The starting design is a 67-residue minibinder directed at a cyanobacterial universal stress protein. Its third strand pairs with a strand of the target, and its helix lies across the neighboring surface. Every structure and binding outcome described here is computed rather than measured.

Target sequence: MSSKILVALDPSDTNKSVFDTAVFLAQTTHAKLILLQIIPPAPEDESLISVYEEPWQIFQKRGLEALQSLTQEATTAGINAKFIQDFGNPGRTICDFAQTWSADLIVVGSRGLTGAKEMLLGSVSNYVTHHAPCSVLIVRQTLNK

Starting binder sequence: QDFSVEIEEEDDGDLELTFKADGKEFTRVSLSEPDEDEDEEDKEEWRRLIRHLIRRHMRMMRRRLRR

A model of the two together, with the target as the first chain:
Amino acid sequence: MSSKILVALDPSDTNKSVFDTAVFLAQTTHAKLILLQIIPPAPEDESLISVYEEPWQIFQKRGLEALQSLTQEATTAGINAKFIQDFGNPGRTICDFAQTWSADLIVVGSRGLTGAKEMLLGSVSNYVTHHAPCSVLIVRQTLNK
Amino acid sequence: QDFSVEIEEEDDGDLELTFKADGKEFTRVSLSEPDEDEDEEDKEEWRRLIRHLIRRHMRMMRRRLRR
Repeated sequence: MSSKILVALDPSDTNKSVFDTAVFLAQTTHAKLILLQIIPPAPEDESLISVYEEPWQIFQKRGLEALQSLTQEATTAGINAKFIQDFGNPGRTICDFAQTWSADLIVVGSRGLTGAKEMLLGSVSNYVTHHAPCSVLIVRQTLNK
Repeated sequence: QDFSVEIEEEDDGDLELTFKADGKEFTRVSLSEPDEDEDEEDKEEWRRLIRHLIRRHMRMMRRRLRR
């Protein structure tokens, strides 16, 4: 029997305390770990070409690079870790993956950095705690710096 | 409307899924490949997640483009 931990990570910020908490738990419980990063939809009205706009593509690529780096760090620490960078509504996607994978624990942060609304993580953690199919650990994040 | 998914294996062992509608890219998802050292049960579990992810995105595309 091995536990399954799903950690949700902010695409605009590594959010190291959330990741470190998930790694510690995965190491001590010998759990499998999925690092999930969700890119919100680009602001667009009726165009499907927004994924070709340079600034959004840079944002997505930088988020992916950070996600890959953290996954490698977890793997180097001996964890069976995999990542997914997905697209969509963050709260619903987190809960959907947790259900489909039968996660035992979801690890999320409490808010975005500085209280900024880069990812509306406050609303994401609220949605997840109310809809998750499993236990949720909310990692309280320190303010800036 | 013609929906498709293209799967590309990256040099780093990552997978990239490109979802298209009528030949135009709608979204792009990146994820880990199964580790070759994993047992077959774990690999199949990961494949089930990938299939679920594909089905969800195909459903989302159909809903959005019907509007």

Binder S30 and S32 make the strand pairing through backbone hydrogen bonds to target Q85 and F83. Binder L31, W46, L49 and L53 cover a hydrophobic patch comprising target I34, I84, F97 and W101. Around it, binder E38, D42 and E45 meet target lysines, while binder H52, R56 and H57 engage target D86, D96 and T100. Each step changes the binder and is compared with the incumbent, the best design up to that point.

Step 1 is L31F, and predicted binding holds steady versus the incumbent. The phenylalanine rests against target I84 as the leucine does, so this strand position appears to accept a larger hydrophobic side chain without profiting from it. The starting design remains the incumbent.

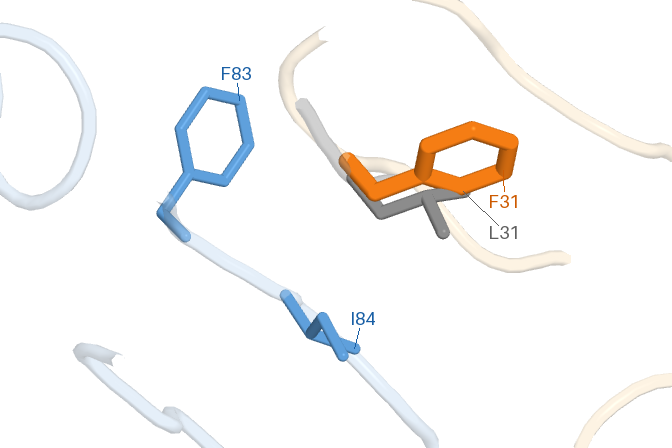
L31F beside target F83 and I84, with the old side chain in gray, the new one in orange and target residues in blue. Here and below, any dashes link polar atoms that lie close in one sampled model; only those that persist from model to model count as bonds in the text.

Carrying T27A/L31E in step 2, the binder is predicted to attach far less firmly. Binder A27 gives up the threonine's contact with target F87, E31 loses steady contact with the target, and the pose shifts. Placing a charge where leucine covered target I84 is a plausible cause, though the two changes are not separated. Both are dropped.

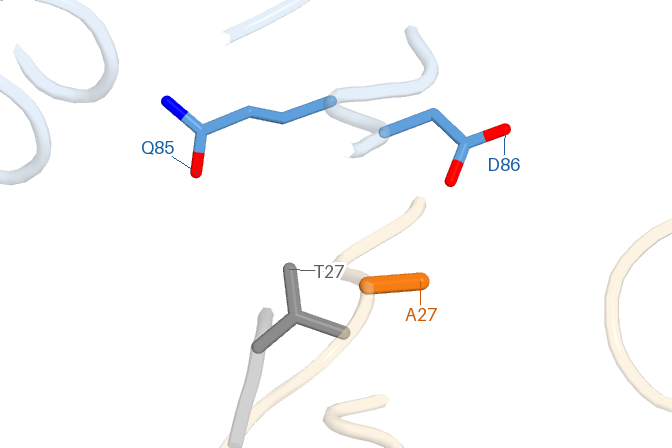
T27A near target Q85 and D86, with the old binder superimposed on the new pose.

In the E45L/W46L variant of step 3, the modelled hold on the target is much weaker. Binder L45 cannot form the glutamate's salt bridges to target K4 and K32, and it also leaves W101. Binder L46 still reaches target K82 but not I34 or I84, which the broad tryptophan ring covered. Lost charge pairing and lost hydrophobic coverage may both contribute, and the incumbent stays.

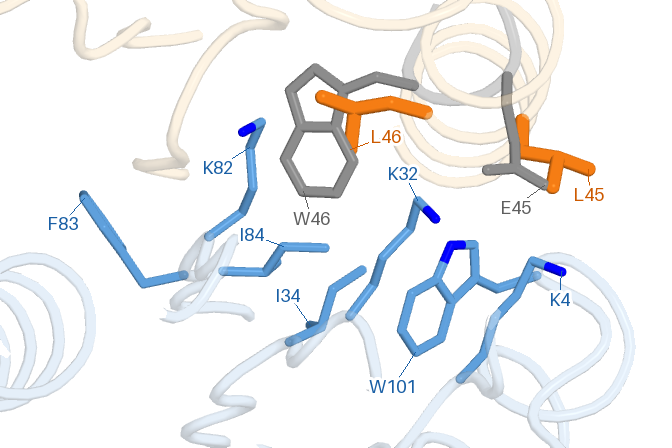
E45L/W46L among target K4, K32, I34, K82, I84 and W101.

The predicted interaction suffers with L31M/L53F in step 4. Binder M31 keeps the contact with target I84, while F53 extends from target F97 to I84 and D86. Elsewhere, binder L49 loses target T100 and binder E38 loses its hydrogen bond to target N80. The ring may crowd the space under the helix, although the methionine could share the blame. Neither change is kept.

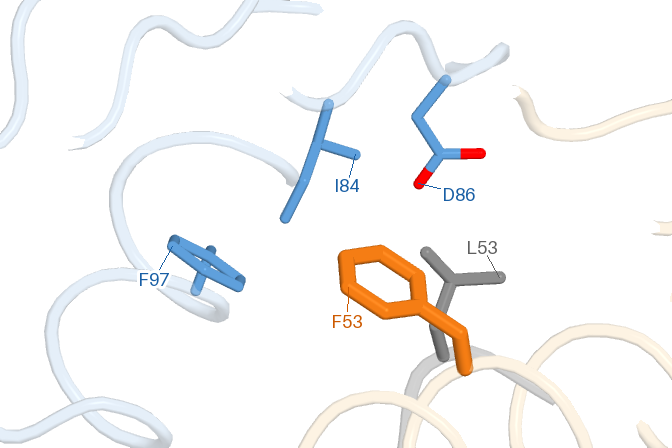
L53F facing target I84, D86 and F97.

In step 5, S32G/E33A produces looser predicted binding than the incumbent and is discarded. Binder G32 preserves the backbone pairing with target F83 but lacks the serine's additional hydrogen bond and its contact with target K82 and F83. Position 33 only grazes target K82 with either side chain. The serine is therefore the likelier loss, and glycine may also make the strand end more flexible.

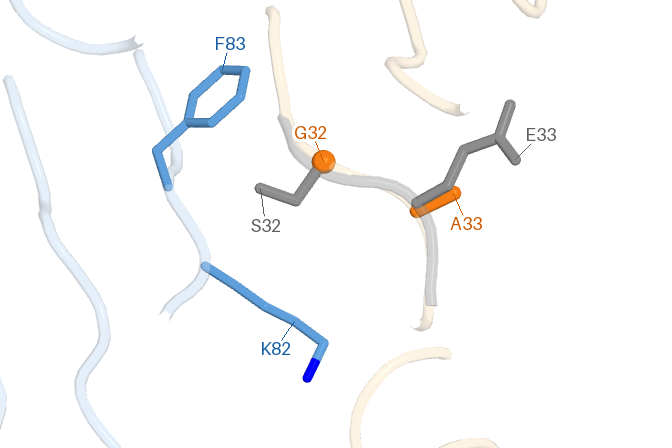
S32G/E33A next to target K82 and F83.

S30Y/E38D, in step 6, leaves predicted binding essentially where it was. Binder Y30 retains the backbone pairing and the contact with target L64, and adds packing against target Q85. Binder D38 reproduces the glutamate's hydrogen bond to target N80 and salt bridge to K82. The extra aromatic surface brings no net gain in this pairing, so the incumbent stands.

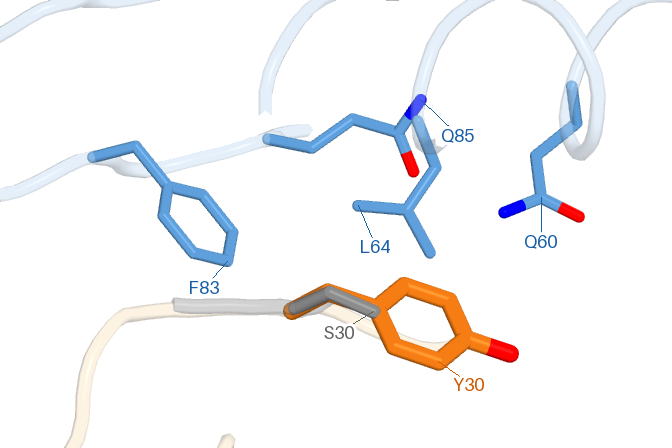
S30Y with target Q60, L64, F83 and Q85.

Step 7 takes E38D alone, and computed binding again holds steady. The shorter acid still reaches target N80 and K82, presumably because the binder loop can adjust to either length. This also suggests that S30Y contributed little in step 6. The incumbent is unchanged.

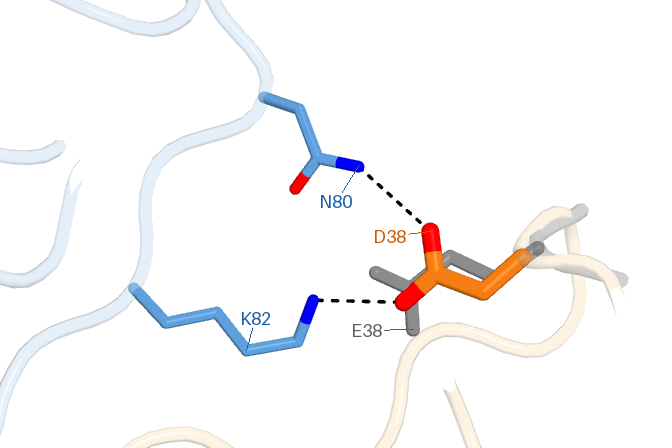
E38D beside target N80 and K82.

With H52S/L53S in step 8, the binder is expected to attach less firmly. Binder S52 is too short to keep the histidine's hydrogen bonds to target D96 and T100. Binder S53 trades hydrophobic contact with target F97 for a hydrogen bond to D86, and the salt bridge from binder R56 to target D96 disappears. Small polar residues seem to fill this part of the interface poorly, and the pair is dropped.

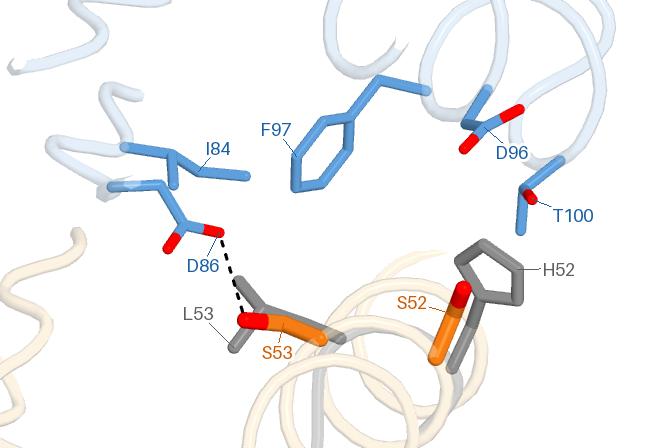
H52S/L53S opposite target D86, D96, F97 and T100.

In the T27G variant of step 9, the predicted hold on the target is stronger. The glycine itself hardly meets target F87, but binder F19 and V29 now settle against that ring. Removing the threonine side chain apparently makes room for better hydrophobic partners. Since a small residue is acceptable here, L31E becomes the stronger suspect in step 2. T27G is carried forward as the new incumbent.

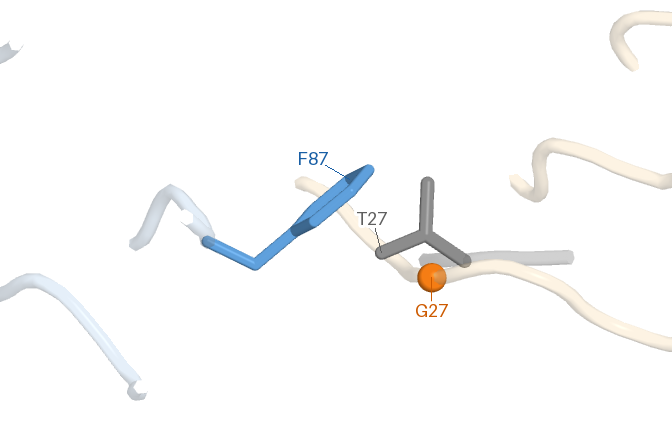
T27G next to target F87.

The modelled interaction is largely unaffected by M60R in step 10. The binder's methionine has no steady target contact, and the arginine only brushes target F87 and G88, forming no salt bridge. This helix position seems peripheral, and the change is not retained.

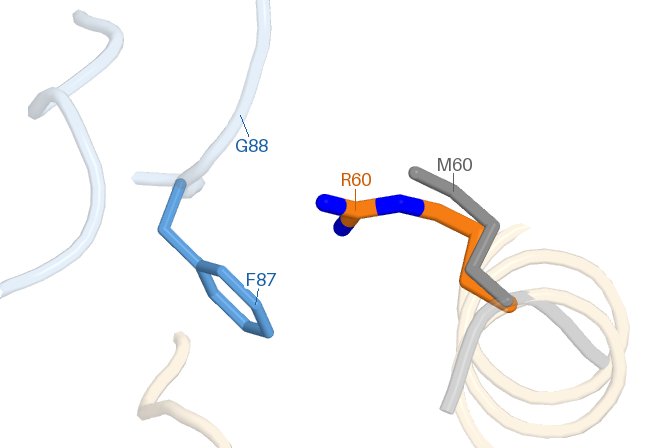
M60R near target F87 and G88.

In step 11, R28G/S32Y produces far looser predicted binding than the incumbent. The variant has no reliable pose, so its contacts cannot explain the result. Tyrosine may be too bulky where binder S32 fits against target K82 and F83, and a second consecutive glycine, at position 28, may destabilize the pairing strand. Both changes are discarded.

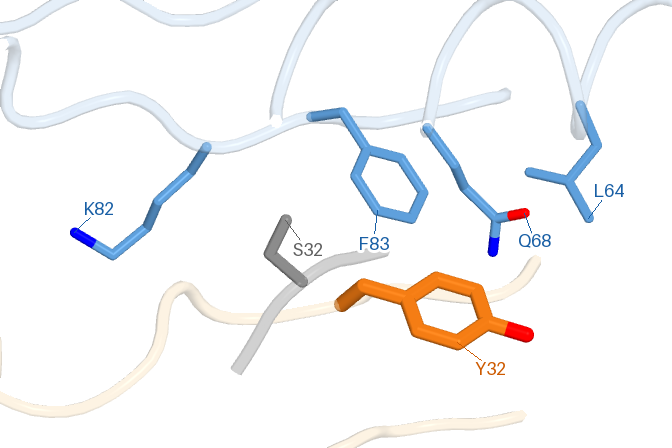
S32Y near target L64, Q68, K82 and F83, with the variant superimposed on the earlier design's pose.

H57L, in step 12, pushes predicted binding sharply downward and is rejected. The leucine still lies against target F87 but cannot make the histidine's hydrogen bond to target D86. Binder F19 also leaves target F87, and binder R56 loses its salt bridge to target D96. As a lone change, it shows that the histidine matters in the prediction, probably by giving the target's aspartate a polar partner while fitting beside the aromatic ring.

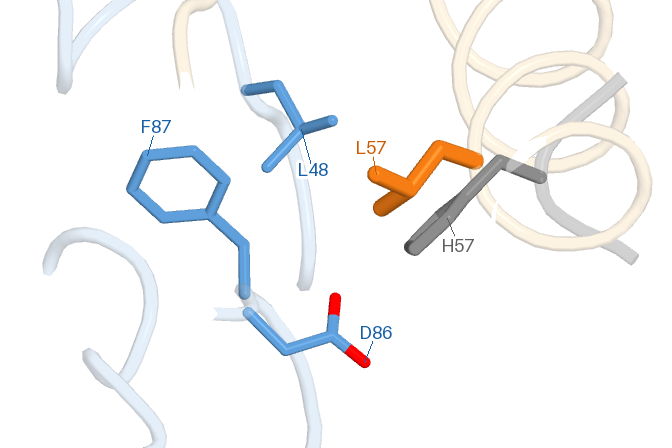
H57L with target L48, D86 and F87.

Step 13 is V29L/R56E, and computed binding deteriorates severely. Binder R56 bridges target D86 and D96, whereas E56 makes no steady contact and brings a negative charge toward these acids. Neighboring binder H52 also releases target D96, and L29 loses the valine's contact with target F87. Charge repulsion is the more obvious explanation, though it is not isolated. The incumbent stays.

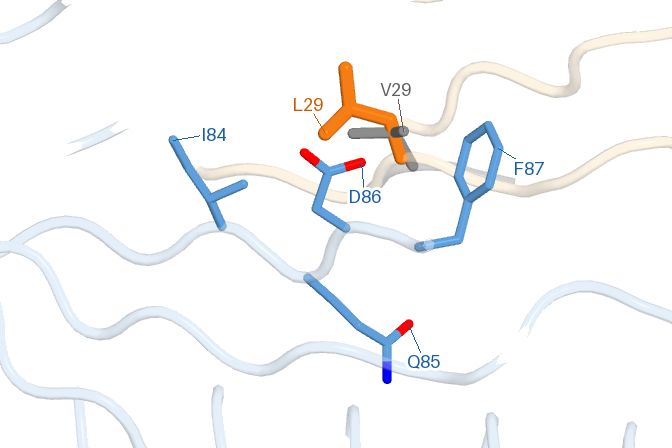
V29L beside target I84, Q85, D86 and F87.

Carrying K24Y/S30N in step 14, the binder is predicted to attach with about equal firmness. Binder Y24 reaches target E44, which the lysine did not steadily touch, and N30 adds a hydrogen bond to target Q85 while preserving the backbone pairing. These contacts bring no evident gain, perhaps because they compete with water at the rim of the interface. Neither change is adopted.

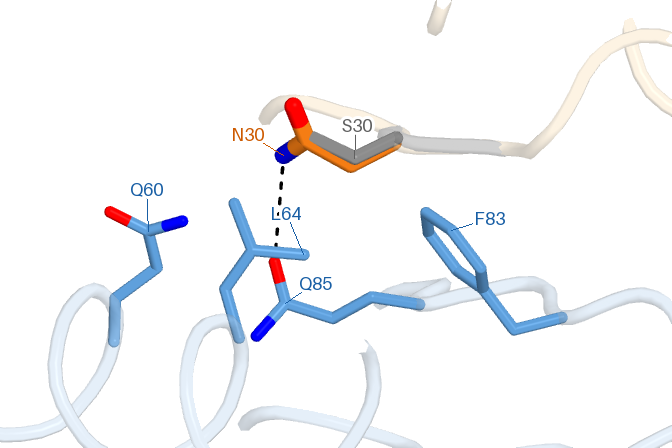
S30N with target Q60, L64, F83 and Q85.

In the L53F/H57Y variant of step 15, the expected hold is much weaker. Binder F53 again spans target I84, D86 and F97, and binder L49 again loses target T100. Binder Y57 keeps a hydrogen bond to target D86, but it loses target F87, as do binder F19 and V29. The larger rings probably disturb the local fit, and a hydrogen bond to the aspartate is not enough to compensate. The pair is dropped.

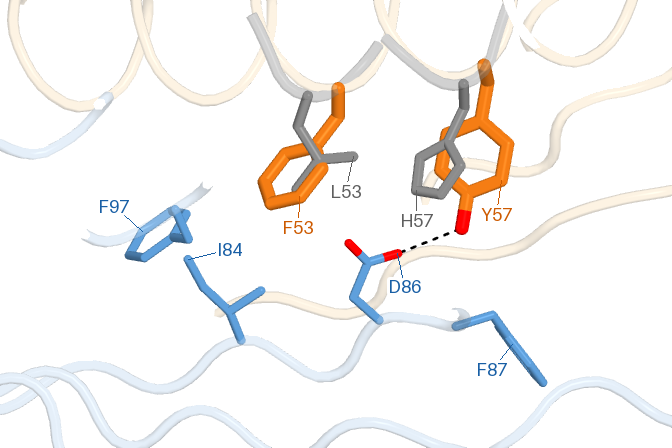
L53F/H57Y facing target I84, D86, F87 and F97.

The predicted interaction benefits from D14K/S30Y in step 16. Binder K14 gives up the aspartate's hydrogen bond to target Q68 and lies along target L64 as well as F83, while Y30 covers target L64 and Q85. The lysine's long aliphatic stem and the tyrosine ring plausibly shield this hydrophobic spot together. S30Y showed no benefit in step 6, which points toward the lysine or the combination, but D14K is not tested alone. Both changes join T27G in the new incumbent.

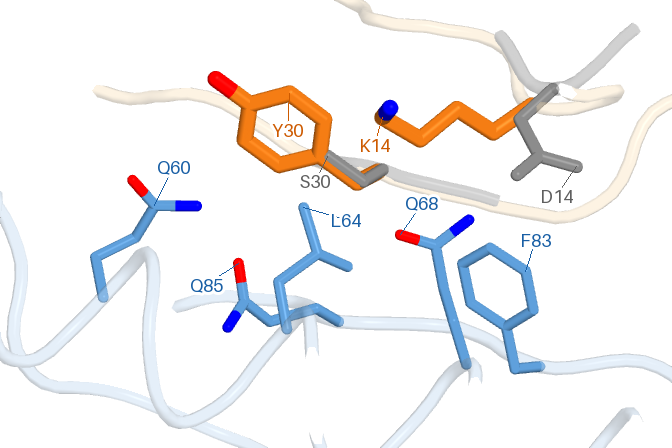
D14K/S30Y around target Q60, L64, Q68, F83 and Q85.

In step 17, V29I/M60R produces predicted binding equivalent to the incumbent's. Isoleucine, β-branched like valine and well suited to a strand, maintains the contacts with target D86 and F87. Binder R60 again only skims the target, at G88. The changes are not carried forward.

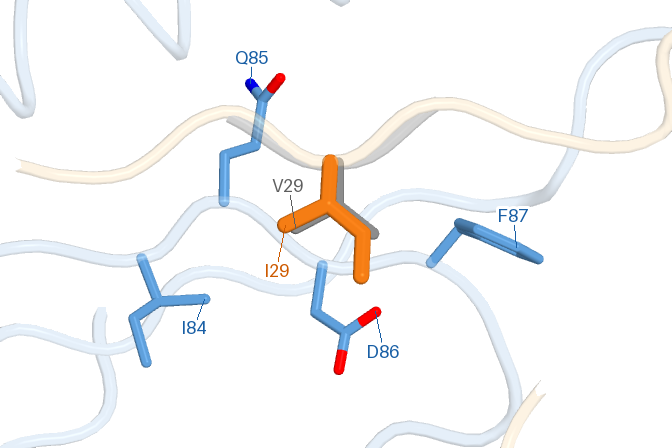
V29I beside target I84, Q85, D86 and F87.

F26T/L53V, in step 18, moves predicted binding very little. Binder T26 largely gives up the phenylalanine's contact with target F87, while V53 still touches target F97. A smaller aliphatic residue thus seems acceptable at position 53, and the ring at position 26 appears dispensable in this combination. The incumbent stands.

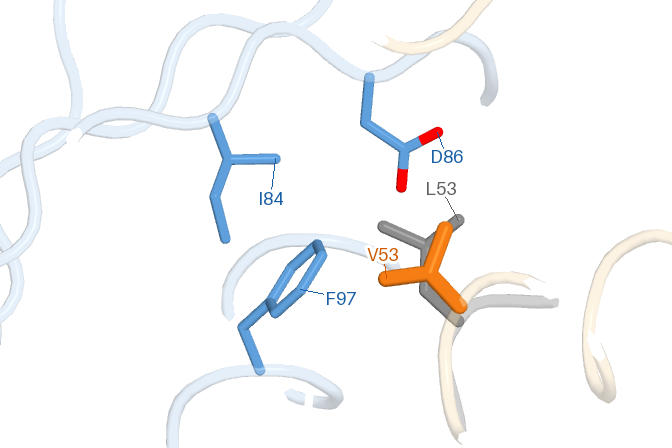
L53V opposite target I84, D86 and F97.

The best design overall is D14K/T27G/S30Y. It is predicted to bind far better than the starting design, with a confidently modelled interface.

Final binder sequence: QDFSVEIEEEDDGKLELTFKADGKEFGRVYLSEPDEDEDEEDKEEWRRLIRHLIRRHMRMMRRRLRR

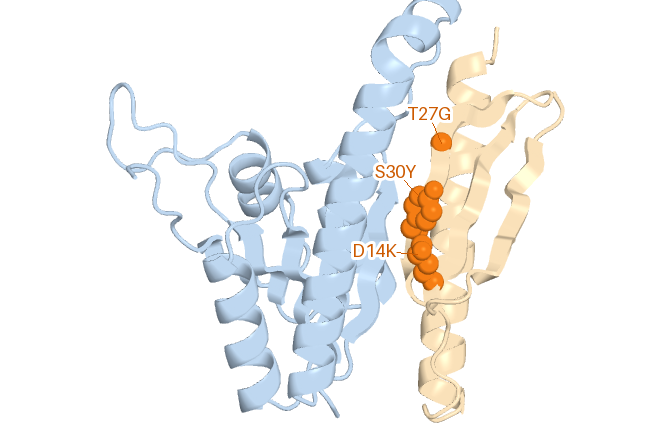
The whole final complex, with the target in pale blue, the binder in pale orange and the side chains that differ from the start as orange spheres.

The predictions favor a binder that pairs its strand with target F83 and Q85 and covers the hydrophobic surface on either side. On the helix side, that means leucine or phenylalanine at binder position 31 against target I84, tryptophan at 46 over target I34 and I84, and leucine or valine at 53 against target F97. On the other side, binder K14 and Y30 together suit target L64 and its neighbors, with serine retained at 32. Target F87 is best served by glycine at binder position 27, which appears to admit binder F19 and a β-branched residue at 29.

They also favor matching the polar border: an acid at binder position 38 for target K82, glutamate at 45 for target K4 and K32, and binder H52, R56 and H57 for target D86, D96 and T100. The clearest change to avoid is leucine at binder position 57. Other warnings come from paired changes and are less certain: a charge at 31, an acid at 56, leucines at 45 and 46, serines at 52 and 53, larger rings at 53 or 57, and glycine or tyrosine at 32. Changes at the margins, such as binder positions 24 and 60, bring no predicted gain.